# A nanobody against a BolA family transcriptional regulator

Target sequence: MSCHTTDFKGSVIDALQEAIERQIPSSQAEVSGGGGHFSINVTSPAFAGKNMLESQRMVYSAIAHLMAGDAAPVHAVDSLKTRTPPSA

Starting nanobody sequence: DVQLVESGGGLVQPGGSLRLSCAASGFTDSIFFMGWFRQAPGKEREFIGAIIWFNGIAFYAVSVKGRFTISRDNSKNTLYLQMNSLRPEDTAVYYCAATDILRLNRKNDFDYWGQGTLVTVSS

Modelled complex:
């Protein structure tokens, strides 16, 4: 029942998606990457009316626990894109 | 540019407490993490913890969890490290550091560093 750091790549993608979708209302996160480098696209109505810095703060705050600390599996977010869903 | 200046280091007995301060100038809206590191003689620099500046949520290394608390004062642009139950192995130079949200996409490194303040825990 223990994770080894060498197998962390797959669970890191899932952890990133789960953290974002839990924290940001009605969001859908698409995460790719590995080796500590990830690309993230997040769609949510919560980004409506927010500028890029505000939207990025929301995402980075949701995943900060995966970026900070001795065992942090995320070394870089190579691309972070935030957008609202298509509307009627 | 962001400049960071630590203060509050000194000599303290085992079991004692000490509070370090880090005064920041040139602070910008893009600063995301501020944190503390330490380096004992002959050892690699060790992450202690960090705080998300705008909301105050803090994260800690296992080695100090429960003994150290990170906080900040937005009105003074100052980061704090409260150290309790100090041990001789906490002896080190303590550094304040900050990272820019725009730098997170290159490497999860801290971009700005203070000069350090010495903490000695000894009888």
């Amino acid at each position: 029942m223990s994770c080894h750091t060498t197998d962390f790549k797959g669970s890191v993608i899932d952890a990133l998606q789960e953290a974002i979708e839990r924290q940001i209302p009605s969001s859908q996160a698409e995460v790719s990457g590995g080796g500590g480098h990830f690309s993230i696209n997040v769609t949510s109505p919560a980004f409506a009316g927010k500028n890029m810095l505000e939207s990025q703060r929301m995402v980075y705050s949701a995943i900060a626990h995966l970026m900070a600390g001795d065992a942090a599996p995320v070394h870089a977010v190579d691309s972070l894109k935030t957008r609202t869903p298509p509307s009627a | 540019d962001v400049q960071l200046v630590e203060s509050g280091g000194g000599l303290v007995q085992p079991g004692g407490s000490l509070r370090l301060s880090c005064a920041a100038s040139g602070f910008t809206d893009s600063i995301f993490f501020m944190g503390w590191f330490r380096q004992a003689p002959g050892k690699e620099r060790e992450f202690i913890g960090a705080i998300i500046w705008f909301n105050g949520i803090a994260f800690y290394a296992v080695s100090v969890k429960g003994r150290f608390t990170i906080s900040r004062d937005n009105s003074k642009n100052t980061l704090y490290l409260q150290m309790n139950s100090l041990r001789p192995e906490d002896t080190a130079v303590y550094y304040c550091a900050a990272t820019d949200i725009l730098r997170l996409n290159r490497k999860n490194d801290f971009d700005y560093w203070g000069q350090g303040t010495l903490v000695t825990v000894s009888s």

The site comprises the target's helical face from Met52 to Met67, the adjoining loop from Ala68 to Asp78, and strand residues His37 and Ser79. Numbering is sequential along each chain, without antibody conventions.

All structures and binding outcomes here are computed, and none is measured. Each mutant is built on and compared with the baseline, the best design so far.

## CDR3 and the target loop

The first mutant is F32T+N108L. The binder's Phe32, in CDR1, rests against target Tyr60, while its Asn108, in CDR3, hydrogen-bonds to the backbone of target Met67, Val74 and His75. The predicted verdict is greatly reduced binding. No reliable bound arrangement emerges, but losing both an aromatic ring and a hydrogen-bonding amide is a plausible cause.

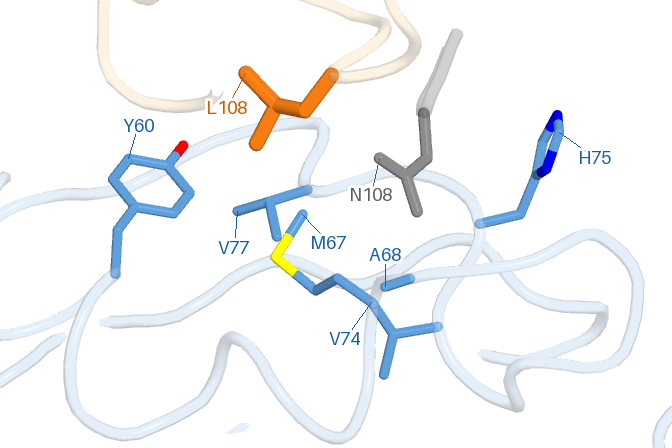
N108L near target Met67, Val74 and His75, with the old side chain gray, the new orange and target residues blue. Each close-up shows one of several predicted models, with close polar atoms joined by dashes; the text follows the consensus of the predictions, so the two can differ.

N105G+N108S alters the same loop contact along with CDR3's Asn105, which grazes target Tyr60, Val77 and Asp78. This mutant is predicted to associate less readily than the baseline. Its placement is uncertain; serine may lack reach, and glycine may loosen CDR3.

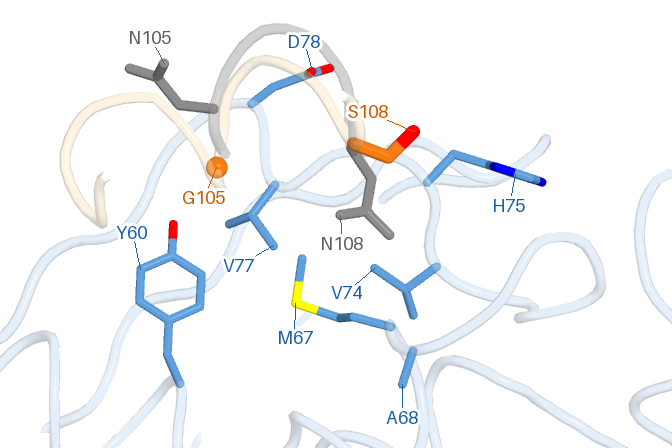
N105G+N108S near target Tyr60, His75, Val77 and Asp78.

F32L+N108Q again replaces the ring on target Tyr60 and the asparagine at the target loop. The computed binding call is a loss. The contacts are unresolved, though glutamine's extra carbon could misplace its amide.

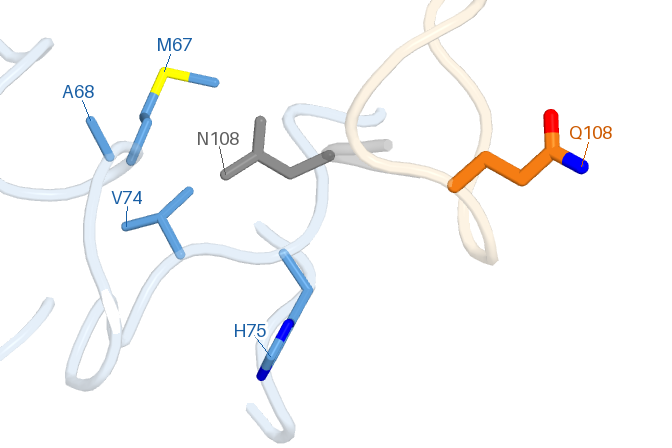
N108Q overlaid on the baseline pose, beside target Met67, Val74 and His75.

## The helical face and its margins

F59V+R106Y changes CDR2's Phe59, which covers target Ala64, His65 and Ala68, and CDR3's Arg106, which brushes target His37 and Ala76. With these swaps, the complex is expected to form less readily. No dependable structure explains this, but valine may cover the helix poorly.

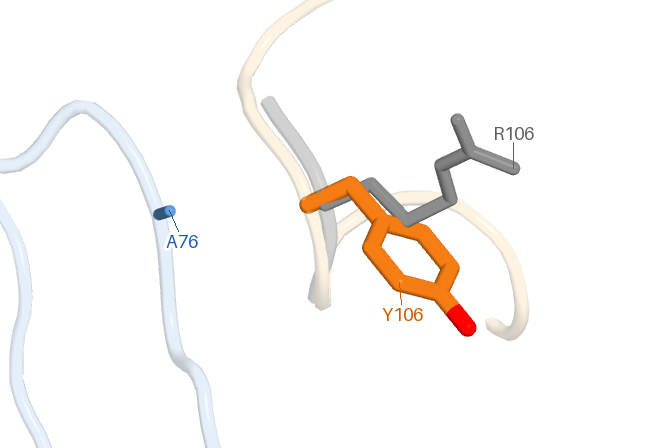
R106Y beside target Ala76.

F54A+F59E+R106L changes both positions again, plus CDR2's Phe54, which lies against target Arg57. The modelled verdict is much weaker binding. The geometry is unsettled; removing both rings and placing a charge on a largely nonpolar patch could each contribute.

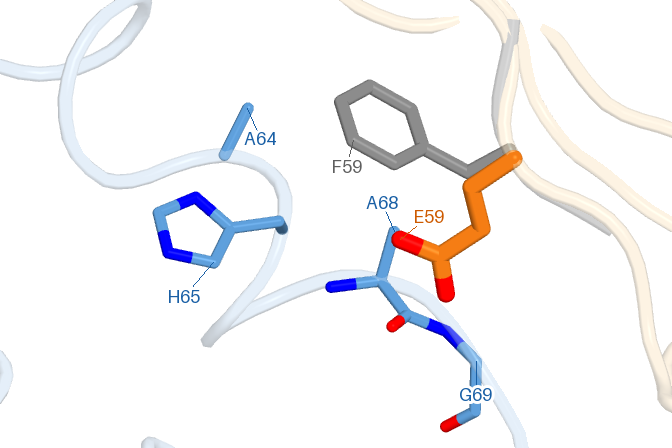
F59E overlaid on the baseline pose, beside target Ala64, His65 and Ala68.

L104F+N105A+N108E replaces both CDR3 asparagines and the binder's Leu104, which touches target Tyr60 and Met67 and pairs backbones with Val77. Association is predicted to be poorer than the baseline's. The new contacts are unknown, but glutamate cannot donate hydrogen bonds as an amide does, which may matter.

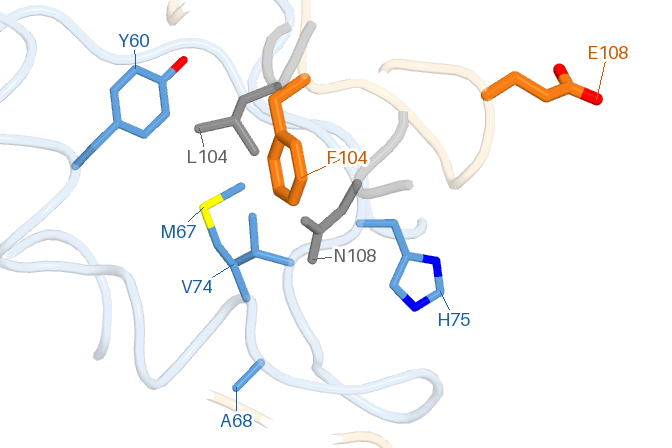
L104F+N108E near target Tyr60, Met67 and His75.

F59Q+N108Q puts glutamine in place of both the ring over target Ala64 and the asparagine beside target Val74. The predicted binding call is a loss. With no trustworthy pose, reduced nonpolar packing and an overlong amide remain conjectures.

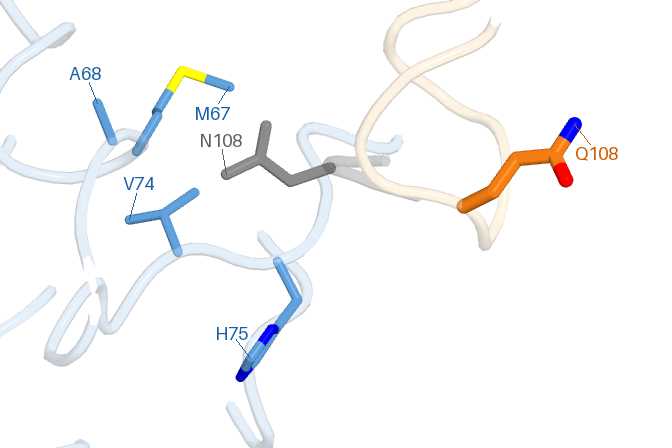
N108Q superimposed on the baseline pose, near target Met67, Ala68 and His75.

F32Y+F59R+I101L alters the rings on target Tyr60 and Ala64, together with CDR3's Ile101, which nestles among target Leu53, Gln56, Arg57 and Tyr60. If the binder takes these swaps, its complex is predicted to form less readily. The docking is ambiguous. Charged arginine is the sharpest chemical departure, but its effect cannot be separated from the others.

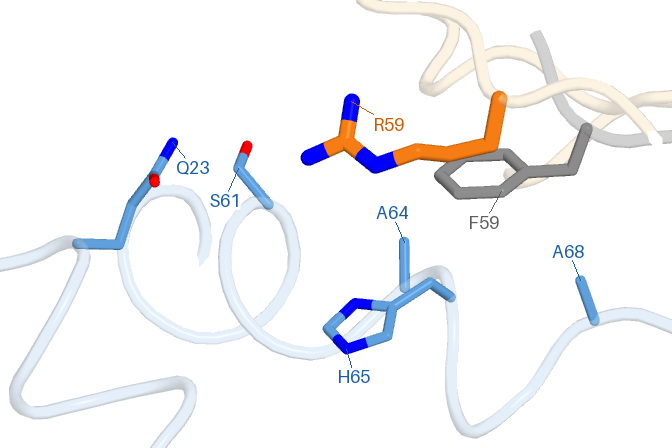
F59R with target Gln23, Ser61, Ala64, His65 and Ala68.

## The middle of CDR3

L104F+R106P replaces the leucine on target Tyr60 and Met67 and the arginine skimming target Ala76. The computed verdict is sharply reduced binding. No clear pose results; proline restricts the backbone and removes its NH, so it may distort CDR3.

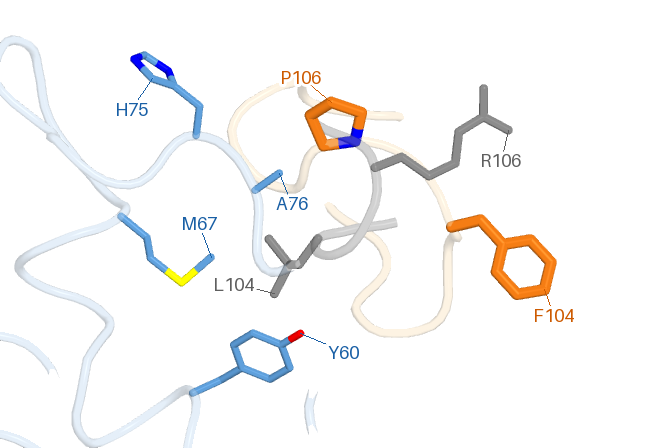
L104F+R106P overlaid on the baseline pose, near target Tyr60, Met67 and Ala76.

I101P+K107S changes the isoleucine on the target helix and the binder's Lys107, in light contact with target His75 and Ala76. This mutant is expected to associate far less readily. Its contacts cannot be assigned, though proline could cost both packing and loop shape.

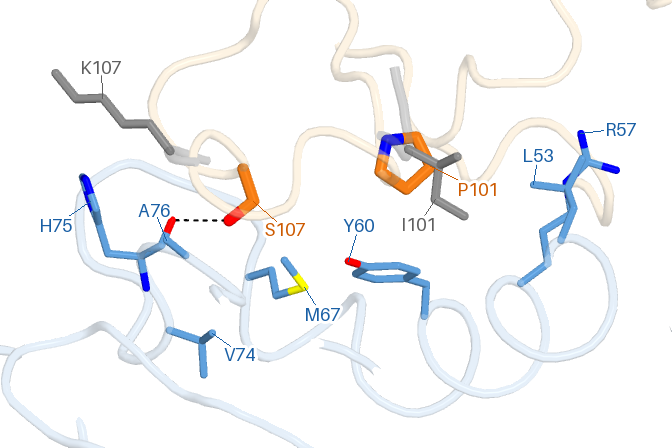
I101P+K107S near target Leu53, Arg57, Tyr60 and His75.

F32H+L104V+K107S removes that lysine along with the phenylalanine and leucine that meet target Tyr60. The modelled binding call is a large loss. The structure is again doubtful, but a more polar ring and a shorter side chain might leave that tyrosine poorly covered.

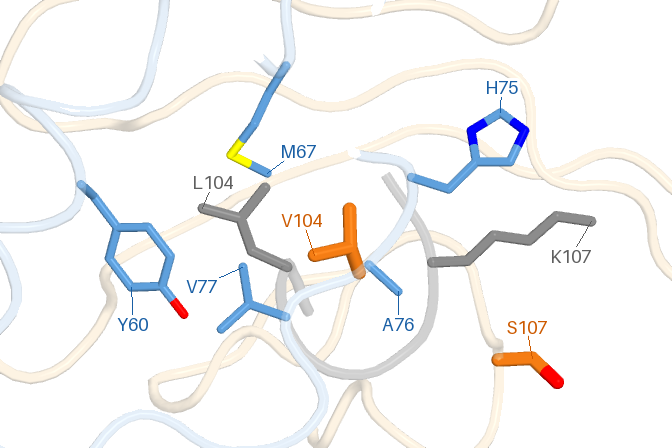
L104V+K107S near target Tyr60, Met67 and Ala76.

## CDR2 along the helix

A58T+F59Y is still made on the starting design. The binder's Ala58 has no persistent target contact, and its Phe59 covers target Ala64, His65 and Ala68. With these swaps, the complex is predicted to form far more readily, and this mutant becomes the baseline.

The binder's Thr58 still makes no lasting contact, while its Tyr59 keeps target Ala64 and His65. Elsewhere, binder Asp109 now meets target Met67 and pairs backbones with His75, as binder Asn108 did before. Binder Ile52 leaves target Ser61 and Ala64, and binder Leu104 leaves target Tyr60. The local contacts do not explain the gain, which may reflect a resettling of the whole interface.

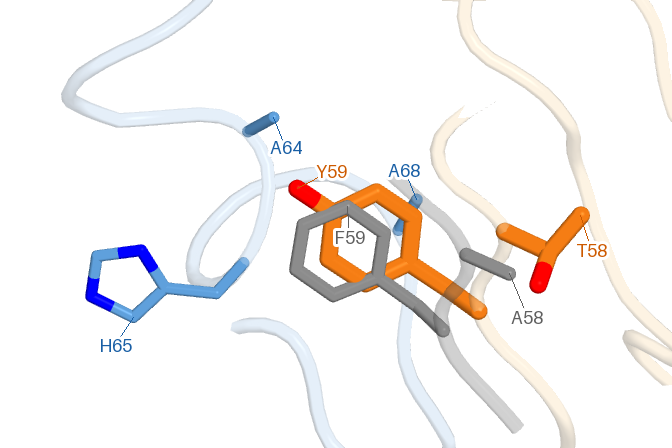
A58T+F59Y beside target Ala64, His65 and Ala68.

F54I+L102V+K107E replaces the ring on target Arg57, a CDR3 leucine on target Leu53, and the lysine now grazing target His37 and Ala76. The predicted verdict is greatly reduced binding. No convincing pose is found; isoleucine may suit arginine less than a flat ring does, and the charge reversal may add a penalty.

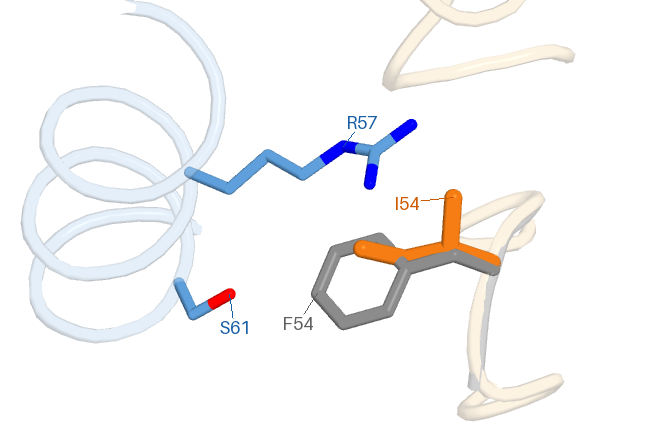
F54I overlaid on the baseline pose, beside target Arg57 and Ser61.

## The two flanks of CDR3

Y59F+N108S+D109N starts from a tyrosine on target Ala64 and His65 and an asparagine that now only brushes target His75 and Ala76. Binder Asp109 lies against target Met67, His75 and Ala76 and bonds to the backbone of His75 and Val77. The mutant is predicted to associate more readily and becomes the baseline.

The restored phenylalanine regains target Ala68, and the serine stays peripheral. Binder Asn109 hydrogen-bonds to the backbone of target Met67, Val74, His75 and Ala76. Unlike aspartate, its side chain can donate to carbonyls, a likely though unisolated source of the gain. N108S may be tolerable now because its neighbour holds the target loop.

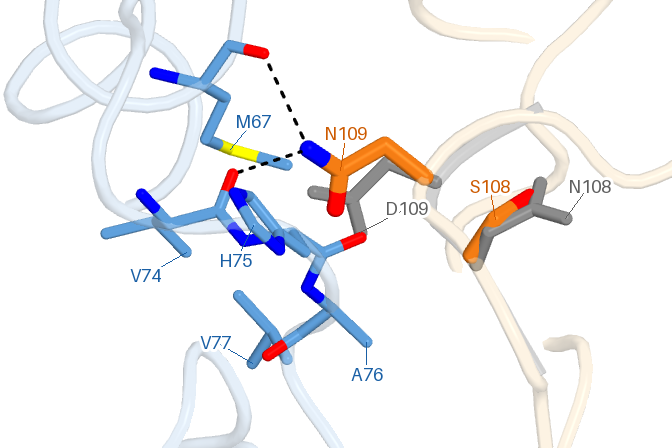
N108S+D109N beside target Met67 and Val74 through Val77.

L102D+N109D exchanges that backbone-binding amide, and a leucine now skimming target Met52 and Gln56, for carboxylates. The computed binding call is a large loss. Binder Asp102 only grazes target Gln56, and binder Asp109 has no stable contact. The binder's Ile52 and Leu104 recover their earlier helix packing, while its Phe32 leaves target Ser61. Lost hydrogen bonds probably matter, but an earlier baseline accommodates Asp109, so the charge at 102 may share the blame.

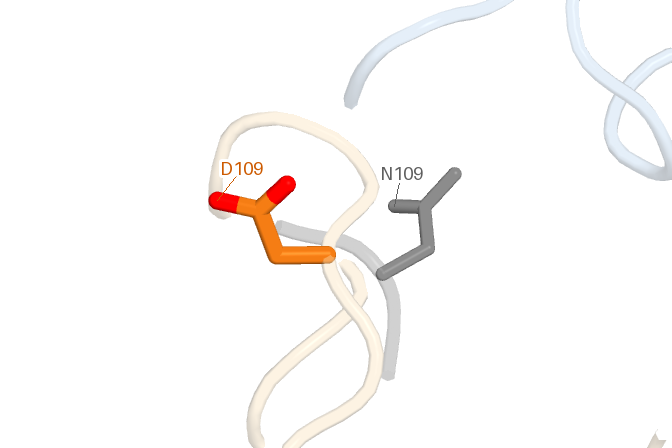
N109D, with the baseline binder overlaid on the new pose and no target residue near enough to draw.

L102F+L104Y replaces the same leucine near target Met52 and Gln56, plus binder Leu104, which has no consistent partner in this baseline. If the binder takes both swaps, its complex is expected to form more readily, and they are kept.

Binder Phe102 spreads over target Met52, Leu53 and Gln56, and binder Tyr104 reaches target Ser79. The binder's Asn105 and Arg106 gain hydrogen bonds to the target backbone at Asp78 and Val77, respectively. Its Ile101 releases target Leu53, and its Asn109 loses bonds to target Met67 and Ala76 while packing against the latter. The larger rings plausibly span gaps that leucine leaves open.

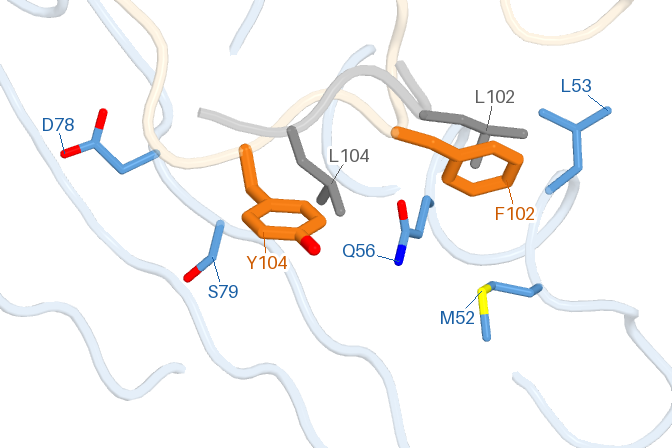
L102F+L104Y with target Met52, Leu53, Gln56, Asp78 and Ser79.

## The whole interface

The best design carries A58T+L102F+L104Y+N108S+D109N. Its interface is modelled with confidence, and its predicted binding is far better than the starting design's.

Final sequence: DVQLVESGGGLVQPGGSLRLSCAASGFTDSIFFMGWFRQAPGKEREFIGAIIWFNGITFYAVSVKGRFTISRDNSKNTLYLQMNSLRPEDTAVYYCAATDIFRYNRKSNFDYWGQGTLVTVSS

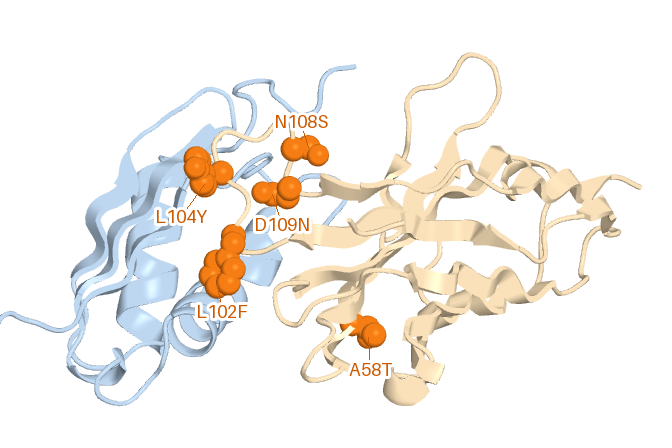
The final complex, with the target pale blue, the binder pale orange and side chains that differ from the start as orange spheres.

Along the target's helical face, the predictions favor broad nonpolar cover from the binder's Phe32, Phe33, Phe54, Ile101 and Phe102, with phenylalanine or tyrosine at 59. Binder Phe47 and Tyr104 extend the packing to target Gly69 and Ser79. At the target loop, they favor backbone hydrogen bonding, supplied by binder Asn105, Arg106 and a neutral amide at 109. Binder Thr58 accompanies a large predicted gain without an evident contact.

The predictions disfavor combinations that put proline at binder positions 101 or 106, strip the rings from 32, 54 or 59, or introduce acidic side chains into CDR3. Because every mutant combines swaps, each preference for a single position remains an inference.